Student: What is the target?

Tutor: A NIPSNAP domain-containing protein from Deltaproteobacteria bacterium RBG_16_71_12, possibly just one domain of it. Every complex here is a model, so the binding outcomes are predicted rather than measured.

Student: The target sequence is: MYLITRTATLKNASITPKALGWAKEIAGYVNKNYPGFDVQVGLEMFGHARVHWSYSAPTLEKLETANAKLIQDQKYWAMIETAKEFWVDGSLKDTIVMVVP

The starting antibody Fv is: VH: QVQLKESGPDLVQPSQTLSLTCTVSGFNVSYFWFHWVRQPPGKGLEWVGTLDLFDKTSYNSALKSRLSISRDTSKNQVFLKLSSLETEDTAMYYCTRGLGFFFFLSAMAYWGQGTSVTVSS VL: DIQMTQTTSSLSASLGDRVTFSCRASQDIENRLNWYQQKPDGTVKLLIFYANLLQSGVPSRFSGSGSGTDYSLTIANLEQEDFATYFCQQDDDYPLTFGSGTKLEIK

The two are predicted to dock like this:
């Protein structure tokens, strides 16, 4: 079992409601159209203005298989395009953790 | 099948502009990060620059003023331009692709075979 | 800039041996560490990403370990094709930087 977290830093405090709305919307799209991810959205409360998307996969192979389908999804890419103004440039990062029994 | 192939001139003169093309197959160039890496003769690997999903570039600071990286989605190609060439720009140049969209890691998952460029008078 | 240090420039080993390559970062890179193999003909491939995750198609005799600033690549049961140069690379922050490489030679 792997836990994946993607983080992105908000450009400023005033964009926060829009960015969170979008973050929830894209997570909802993924959860509806690609069942099994159960993407959760979080806002980091102190010291950093970061939005988190967290989800899990049983194997990296299953994650890669789902990614191959998602990257060809035109609606998903259209949503991604609308959000590029929300984040500090270069702030998108992934963290991958193997869940220990 | 994922493939990347670099092409361009093998011999260029100082002060000229190097233009390299990376032709890709087996995937759509629009959906991935790309990196250019070079290796001077007898030396290690040196990161040249990165082109992200949104065509935002990050460049090696020593090359930044002379460097341009771009893509053409209709041709499935990625480009490197390095102006004001110096003999120190002599190297093997590699085009590389990232892991994929869910992996915002800059691991260079697929490499071209490389193309040798000599900068000499 | 994050400096990546591979202090050993070459290692000698025999077929069937177990070897370990070391890599040190100048700061904590939070497991954002990748390993590459460059064969004598110049071809390069990714072996390990995110410190210990095996790239698709790479034999299980390759493994990665470490955290913080100190990372290692281990090859168990060396085969002829494994005699190559190995580079570590961090992707925690720009500029992306490589170690100087460690050449594995046949004894």
């Amino acid at each position: 079992m792997y836990l994946i977290t993607r983080t992105a830093t908000l450009k400023n405090a005033s964009i926060t409601p829009k960015a969170l709305g979008w973050a929830k919307e894209i997570a909802g799209y993924v959860n509806k159209n690609y069942p099994g991810f159960d993407v959760q959205v979080g806002l980091e409360m102190f010291g950093h203005a970061r939005v988190h998307w967290s989800y899990s996969a049983p194997t990296l192979e299953k994650l890669e298989t789902a990614n191959a389908k998602l990257i060809q999804d035109q609606k998903y890419w259209a949503m991604i395009e609308t959000a590029k103004e929300f984040w500090v440039d270069g702030s998108l990062k992934d963290t991958i953790v193997m869940v220990v029994p | 099948q994922v493939q990347l192939k670099e092409s361009g001139p093998d011999l260029v003169q100082p002060s000229q502009t190097l233009s390299l093309t990376c032709t890709v197959s087996g995937f759509n160039v629009s959906y991935f990060w790309f990196h250019w890496v070079r290796q001077p003769p007898g030396k290690g690997l040196e990161w040249v620059g990165t082109l992200d999903l949104f065509d935002k570039t990050s460049y090696n600071s020593a090359l930044k003023s002379r460097l341009s990286i771009s893509r053409d989605t209709s041709k499935n190609q990625v480009f490197l331009k390095l102006s004001s060439l110096e003999t120190e720009d002599t190297a093997m140049y590699y085009c590389t692709r990232g892991l994929g969209f869910f992996f915002f890691l800059s691991a260079m998952a697929y490499w071209g075979q490389g193309t040798s460029v000599t900068v000499s008078s | 800039d994050i400096q990546m240090t591979q202090t050993t420039s070459s290692l000698s080993a025999s077929l069937g041996d177990r070897v370990t390559f070391s890599c040190r970062a100048s700061q904590d890179i939070e497991n954002r560490l990748n390993w590459y193999q460059q064969k004598p003909d110049g071809t390069v491939k990714l072996l390990i990403f995110y410190a210990n995750l095996l790239q698709s198609g790479v034999p299980s005799r390759f493994s990665g370990s470490g955290s913080g600033t100190d990372y290692s690549l281990t090859i168990a049961n060396l085969e002829q094709e494994d005699f190559a140069t190995y580079f570590c690379q961090q992707d925690d922050d720009y500029p992306l930087t490589f170690g100087s490489g460690t050449k594995l030679e046949i004894k």

Where does it sit?

Tutor: Across a helical surface including the target's I71, W77 and I80, and strand residues K93 to I96. Antibody residues are marked heavy or light and numbered sequentially along each chain; unmarked residues are the target's.

Student: What does the first trial, heavy Y31K/W33L, do?

Tutor: It ranks far better and becomes the running best. In CDR-H1, heavy K31 lies against I71 and W77 as the tyrosine did, while heavy 33 has no lasting target contact either way. The contacts don't explain the gain, and neither replacement can be credited alone.

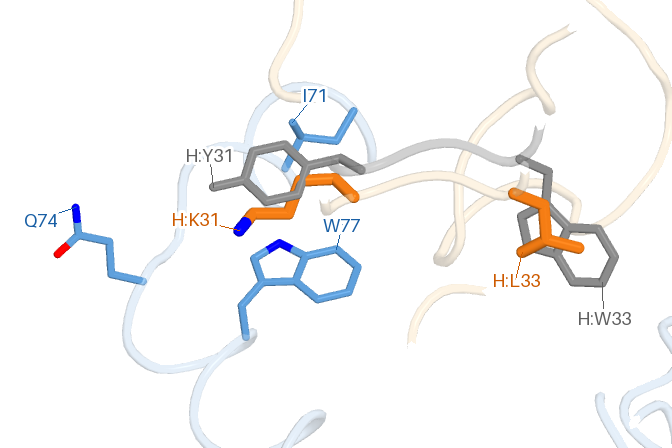
Heavy Y31K/W33L near target I71, Q74 and W77, with old side chains gray, new ones orange and target residues blue. Throughout, dashed lines are the polar contacts of just the one model drawn; only those that persist from model to model count as bonds in the text.

Student: And heavy F54Y/F103L?

Tutor: The ranking holds about level, so neither is kept. In CDR-H2, heavy Y54 retains I80 and K84, reaches A83 and hydrogen-bonds to the I80 backbone. In CDR-H3, heavy 103 trades L63, E64 and N67 for W77 and a backbone hydrogen bond to D94. Gains and losses may cancel.

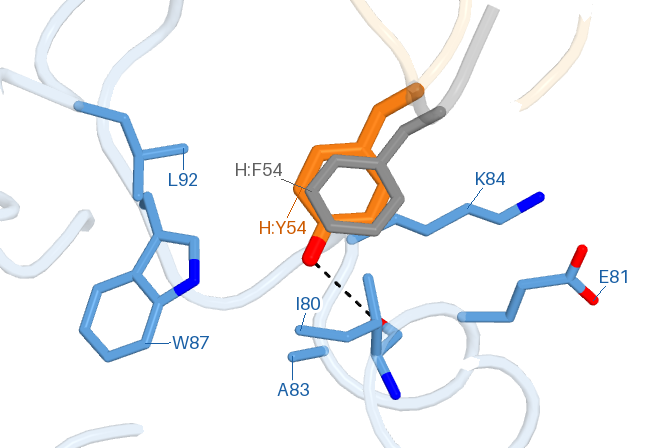
Heavy F54Y near target I80, A83 and K84.

Student: What about heavy F54Y/F103L with light D91S?

Tutor: That is a predicted gain, and all three carry forward. Heavy Y54 and heavy L103 form the same hydrogen bonds as in the previous trial, and the heavy F104 backbone gains one to D94. The added replacement, in CDR-L3, makes the difference despite lacking steady target contact. Removing its charge may help the neighboring loops settle.

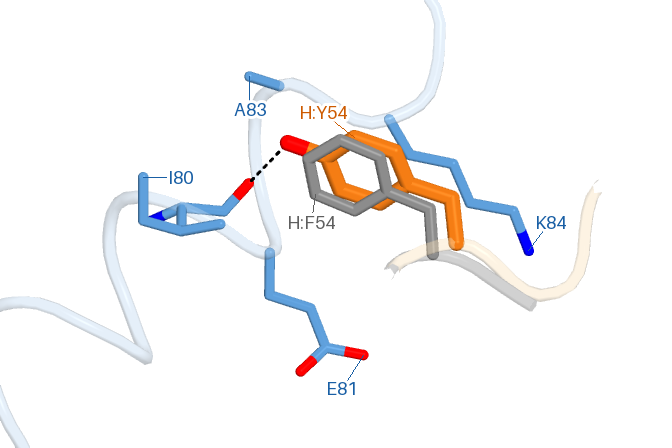
Heavy F54Y beside target I80, E81, A83 and K84.

Student: How does light R32Y fare?

Tutor: It ranks far worse and is dropped. In CDR-L1, the arginine rests against K93, despite their like charges, and hydrogen-bonds to T95 and the D94 backbone. The tyrosine variant has no reliable placement, so its contacts can't explain the loss.

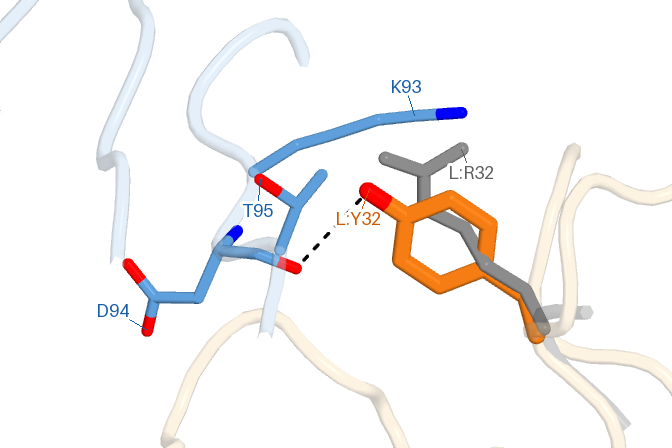
Light R32Y with target K93, D94 and T95.

Student: Then heavy K31V/L103K?

Tutor: A large predicted loss, so both are discarded. Heavy K31 had met I71 and W77, and the heavy L103 backbone had bonded to D94. The new pose is uncertain. A lysine near R6 and K93 might be repelled, but the valine could also be responsible.

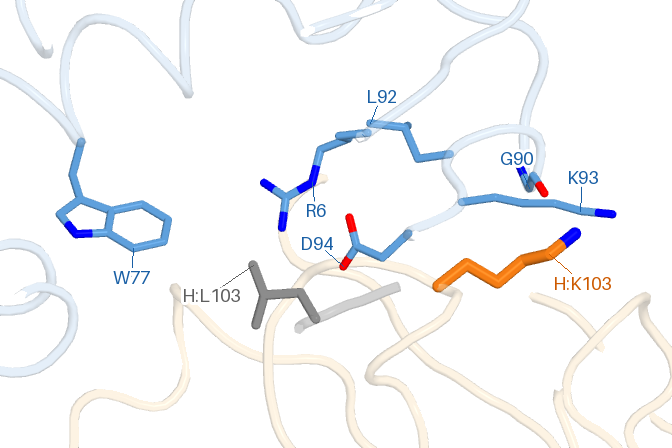
Heavy L103K, laid onto the earlier design's pose, near target R6, K93 and D94.

Student: What happens with heavy F32L/F101L?

Tutor: There is little predicted change, and the running best stands. Heavy L32 keeps I71 and adds W77. Heavy 101 shifts from Y55 and L63 toward L70, I71, Y76 and W77, while heavy K31 loses I71 and pairs with E81. This hydrophobic patch seems to accept leucines as well as rings.

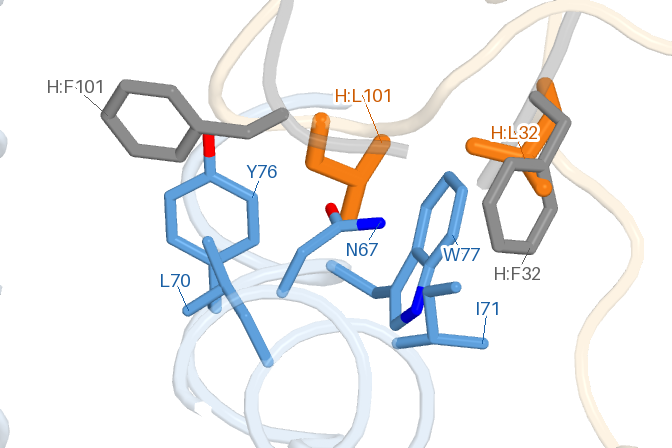
Heavy F32L/F101L near target N67, L70, I71, Y76 and W77, with the old binder laid onto the new pose.

Student: And heavy S58M with light R32Y?

Tutor: Together they are predicted to stabilize the complex, and both are kept. Heavy M58 in CDR-H2 reaches G90, where serine had no steady contact. Light Y32 preserves the arginine's contacts without putting a positive charge beside K93. Since the tyrosine alone ranks far worse, its value depends on the methionine, which perhaps steadies the pose.

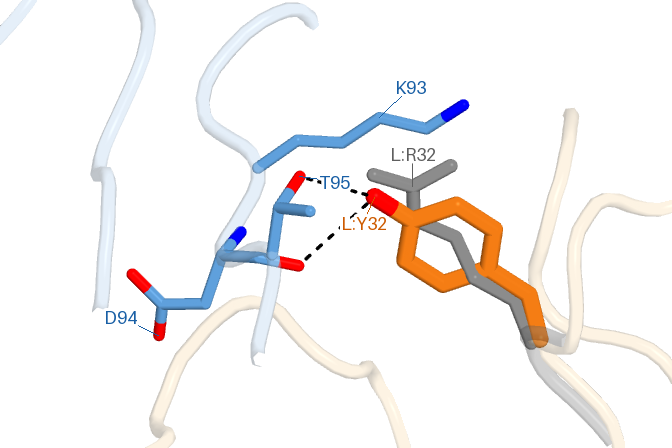
Light R32Y alongside target K93, D94 and T95.

Student: What does heavy L33Y do?

Tutor: It ranks worse, so leucine stays. The leucine has no steady target contact, and the tyrosine only grazes L92. A large ring may crowd the antibody's own loops, which would also fit the first trial's removal of tryptophan here.

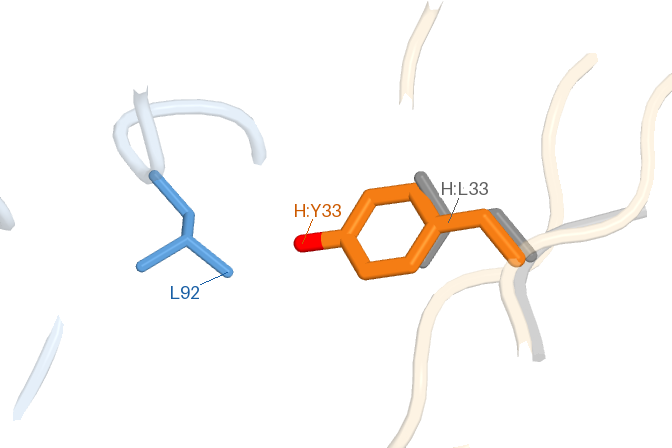
Heavy L33Y with target L92.

Student: How about heavy L53F/K56S/S106L?

Tutor: It ranks about the same and is set aside. Heavy F53 gains contact with W77 and I80. Heavy S56 hydrogen-bonds to D89, giving up the lysine's salt bridge to E85 but also its proximity to positive K11. Heavy 106 stays off the target. These trades may balance.

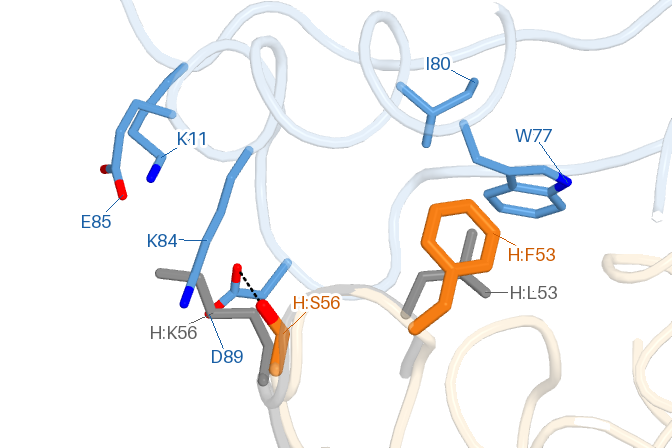
Heavy L53F/K56S near target K11, W77, I80, E85 and D89.

Student: And heavy L103Y with light Y32W?

Tutor: The pair is predicted to destabilize the complex greatly and isn't kept. Both original residues hydrogen-bond to the strand around D94, and the variant has no dependable pose. Larger side chains may fit poorly there, though either could be at fault.

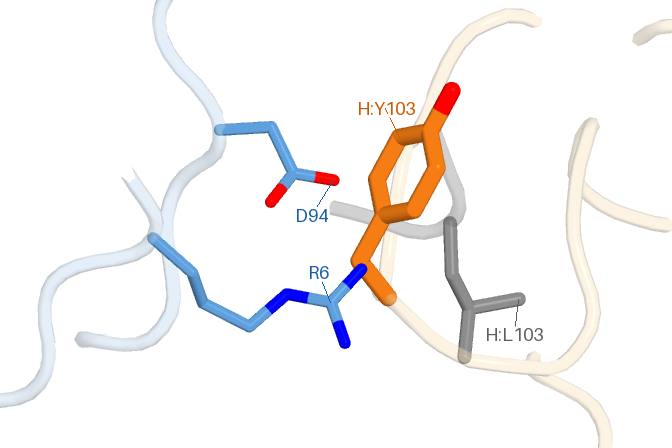
Heavy L103Y, laid onto the earlier design's pose, with target R6 and D94.

Student: What about heavy Y54F/K56F with light Y50W?

Tutor: It ranks far worse, leaving the running best unchanged. Heavy F54 loses A83 and the hydrogen bond to I80. Heavy F56 lies against D89 and G90 but cannot form a salt bridge with E85. In CDR-L2, light W50 retains the tyrosine's contacts with T95 and I96. The lost polar interactions are plausible causes, but none is isolated.

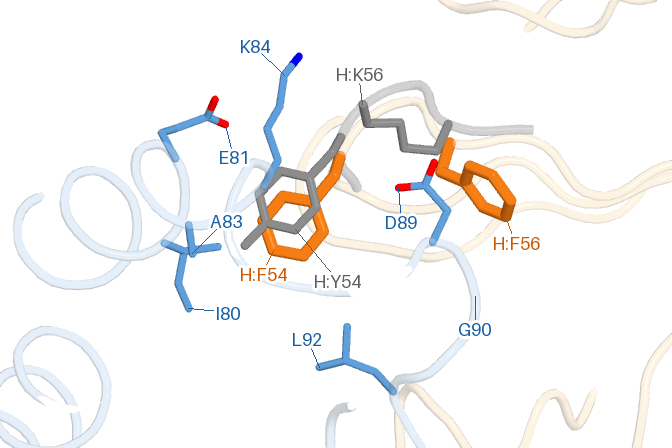
Heavy Y54F/K56F near target I80, A83, K84, D89 and G90.

Student: Then heavy Y54S with light L53Y?

Tutor: The predicted loss is large, and both are dropped. Heavy Y54 had covered I80, A83 and K84, and light L53 had touched L60. The variant can't be placed with confidence. Serine is probably too short to replace that ring, though the light replacement may contribute.

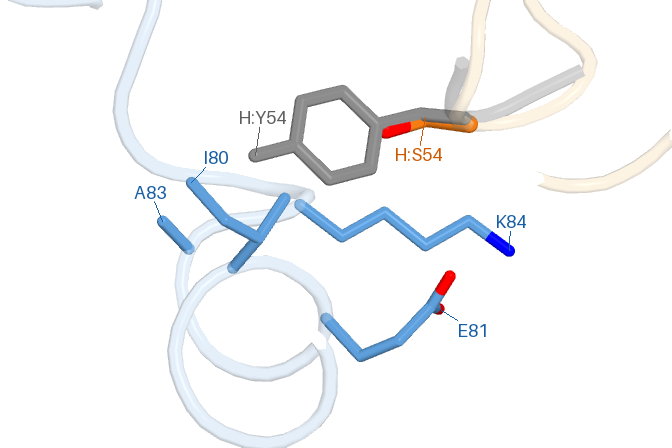
Heavy Y54S, laid onto the earlier design's pose, near target I80, A83 and K84.

Student: How does heavy G98D fare?

Tutor: It ranks better and becomes the running best. Neither residue at this CDR-H3 position has steady target contact. However, heavy F101 exchanges L63 for I71 and Y76, heavy F102 leaves I4 and L60, and heavy M58 reaches D89. Aspartate is less flexible than glycine, so it may act by reshaping the loop.

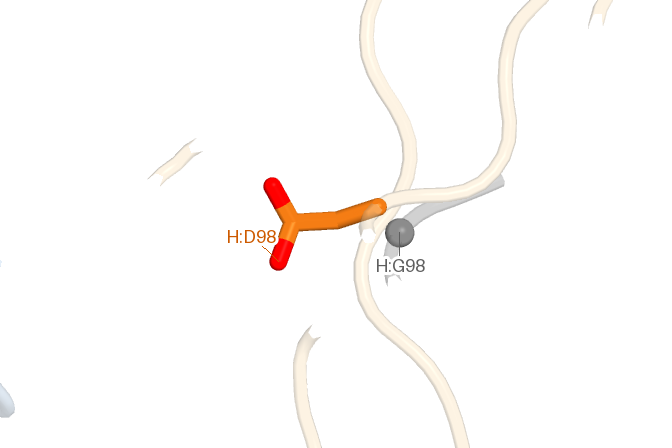
Heavy G98D, with no target residue close enough to be drawn.

Student: And heavy K56A/F104I?

Tutor: That brings a large predicted loss, so it is discarded. Heavy A56 still touches D89 but lacks the E85 salt bridge. Heavy I104 remains against R6 and L92 through D94, yet its backbone hydrogen bonds to D94 vanish. Branching near the backbone may disturb that pairing. The salt bridge was lost earlier in a level trial, which casts suspicion on the isoleucine without isolating it.

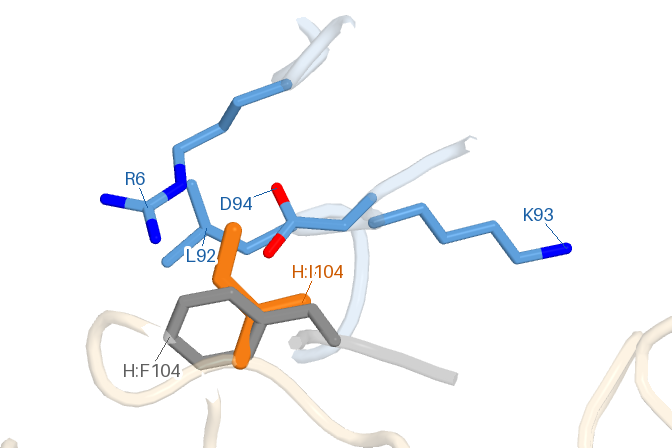
Heavy F104I with target R6, L92, K93 and D94.

Student: What about heavy L53I/Y54R with light Y94R?

Tutor: It ranks far worse, with no trustworthy pose, and isn't kept. Heavy L53 had only brushed W77, heavy Y54 had bonded to I80, and light Y94 had rested on G90. Arginine near K84 could be repelled, but the three effects can't be separated.

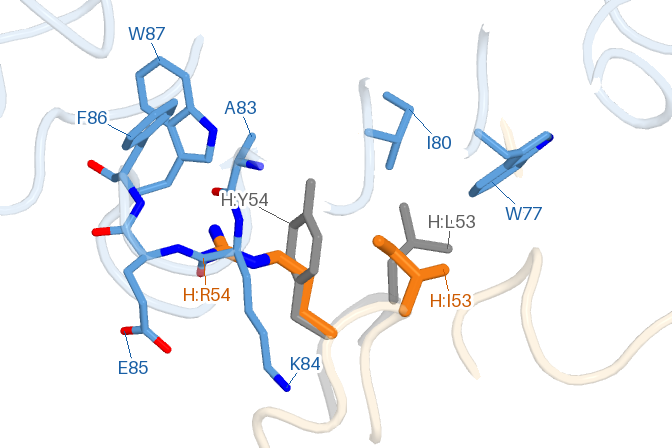
Heavy L53I/Y54R, laid onto the earlier design's pose, near target W77, I80, A83 and K84.

Student: Which design is best overall?

Tutor: The one with heavy Y31K/W33L/F54Y/S58M/G98D/F103L and light R32Y/D91S. It ranks far better than the start, and its modelled interface is confident.

Its sequence is: VH: QVQLKESGPDLVQPSQTLSLTCTVSGFNVSKFLFHWVRQPPGKGLEWVGTLDLYDKTMYNSALKSRLSISRDTSKNQVFLKLSSLETEDTAMYYCTRDLGFFLFLSAMAYWGQGTSVTVSS VL: DIQMTQTTSSLSASLGDRVTFSCRASQDIENYLNWYQQKPDGTVKLLIFYANLLQSGVPSRFSGSGSGTDYSLTIANLEQEDFATYFCQQSDDYPLTFGSGTKLEIK

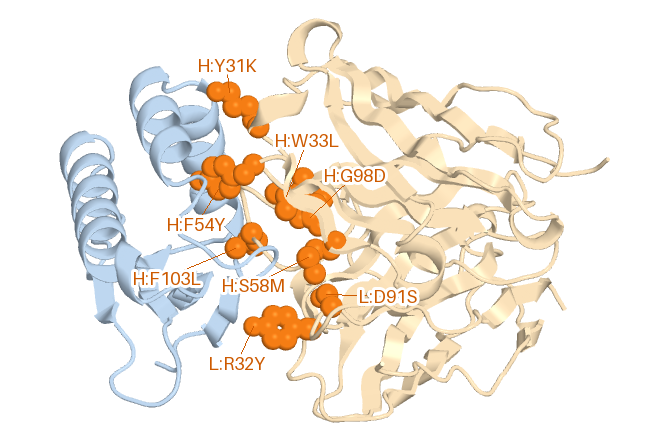
The whole final complex, with the target pale blue, the binder pale orange and side chains that differ from the start as orange spheres.

Student: So what does this target want from a binder?

Tutor: The predictions favor hydrophobic side chains on the helices and hydrogen bonds along the strand. Heavy F32 and heavy F101 cover the patch around I71, where leucines also serve, and heavy F102 meets L63 and N67. Heavy Y54 supplies a ring and a hydroxyl at I80. Along the strand, heavy F104 pairs with the D94 backbone, light Y32 and light Y50 bond to T95 and I96, and light D92 forms a salt bridge with K93.

They also favor heavy M58 when light 32 is tyrosine and, away from direct contact, heavy L33, heavy D98 and light S91. They argue against a large ring at heavy 33. Because the replacements came in groups, there is less certainty about avoiding tyrosine or lysine at heavy 103, isoleucine at heavy 104, tryptophan at light 32, and any loss of heavy Y54.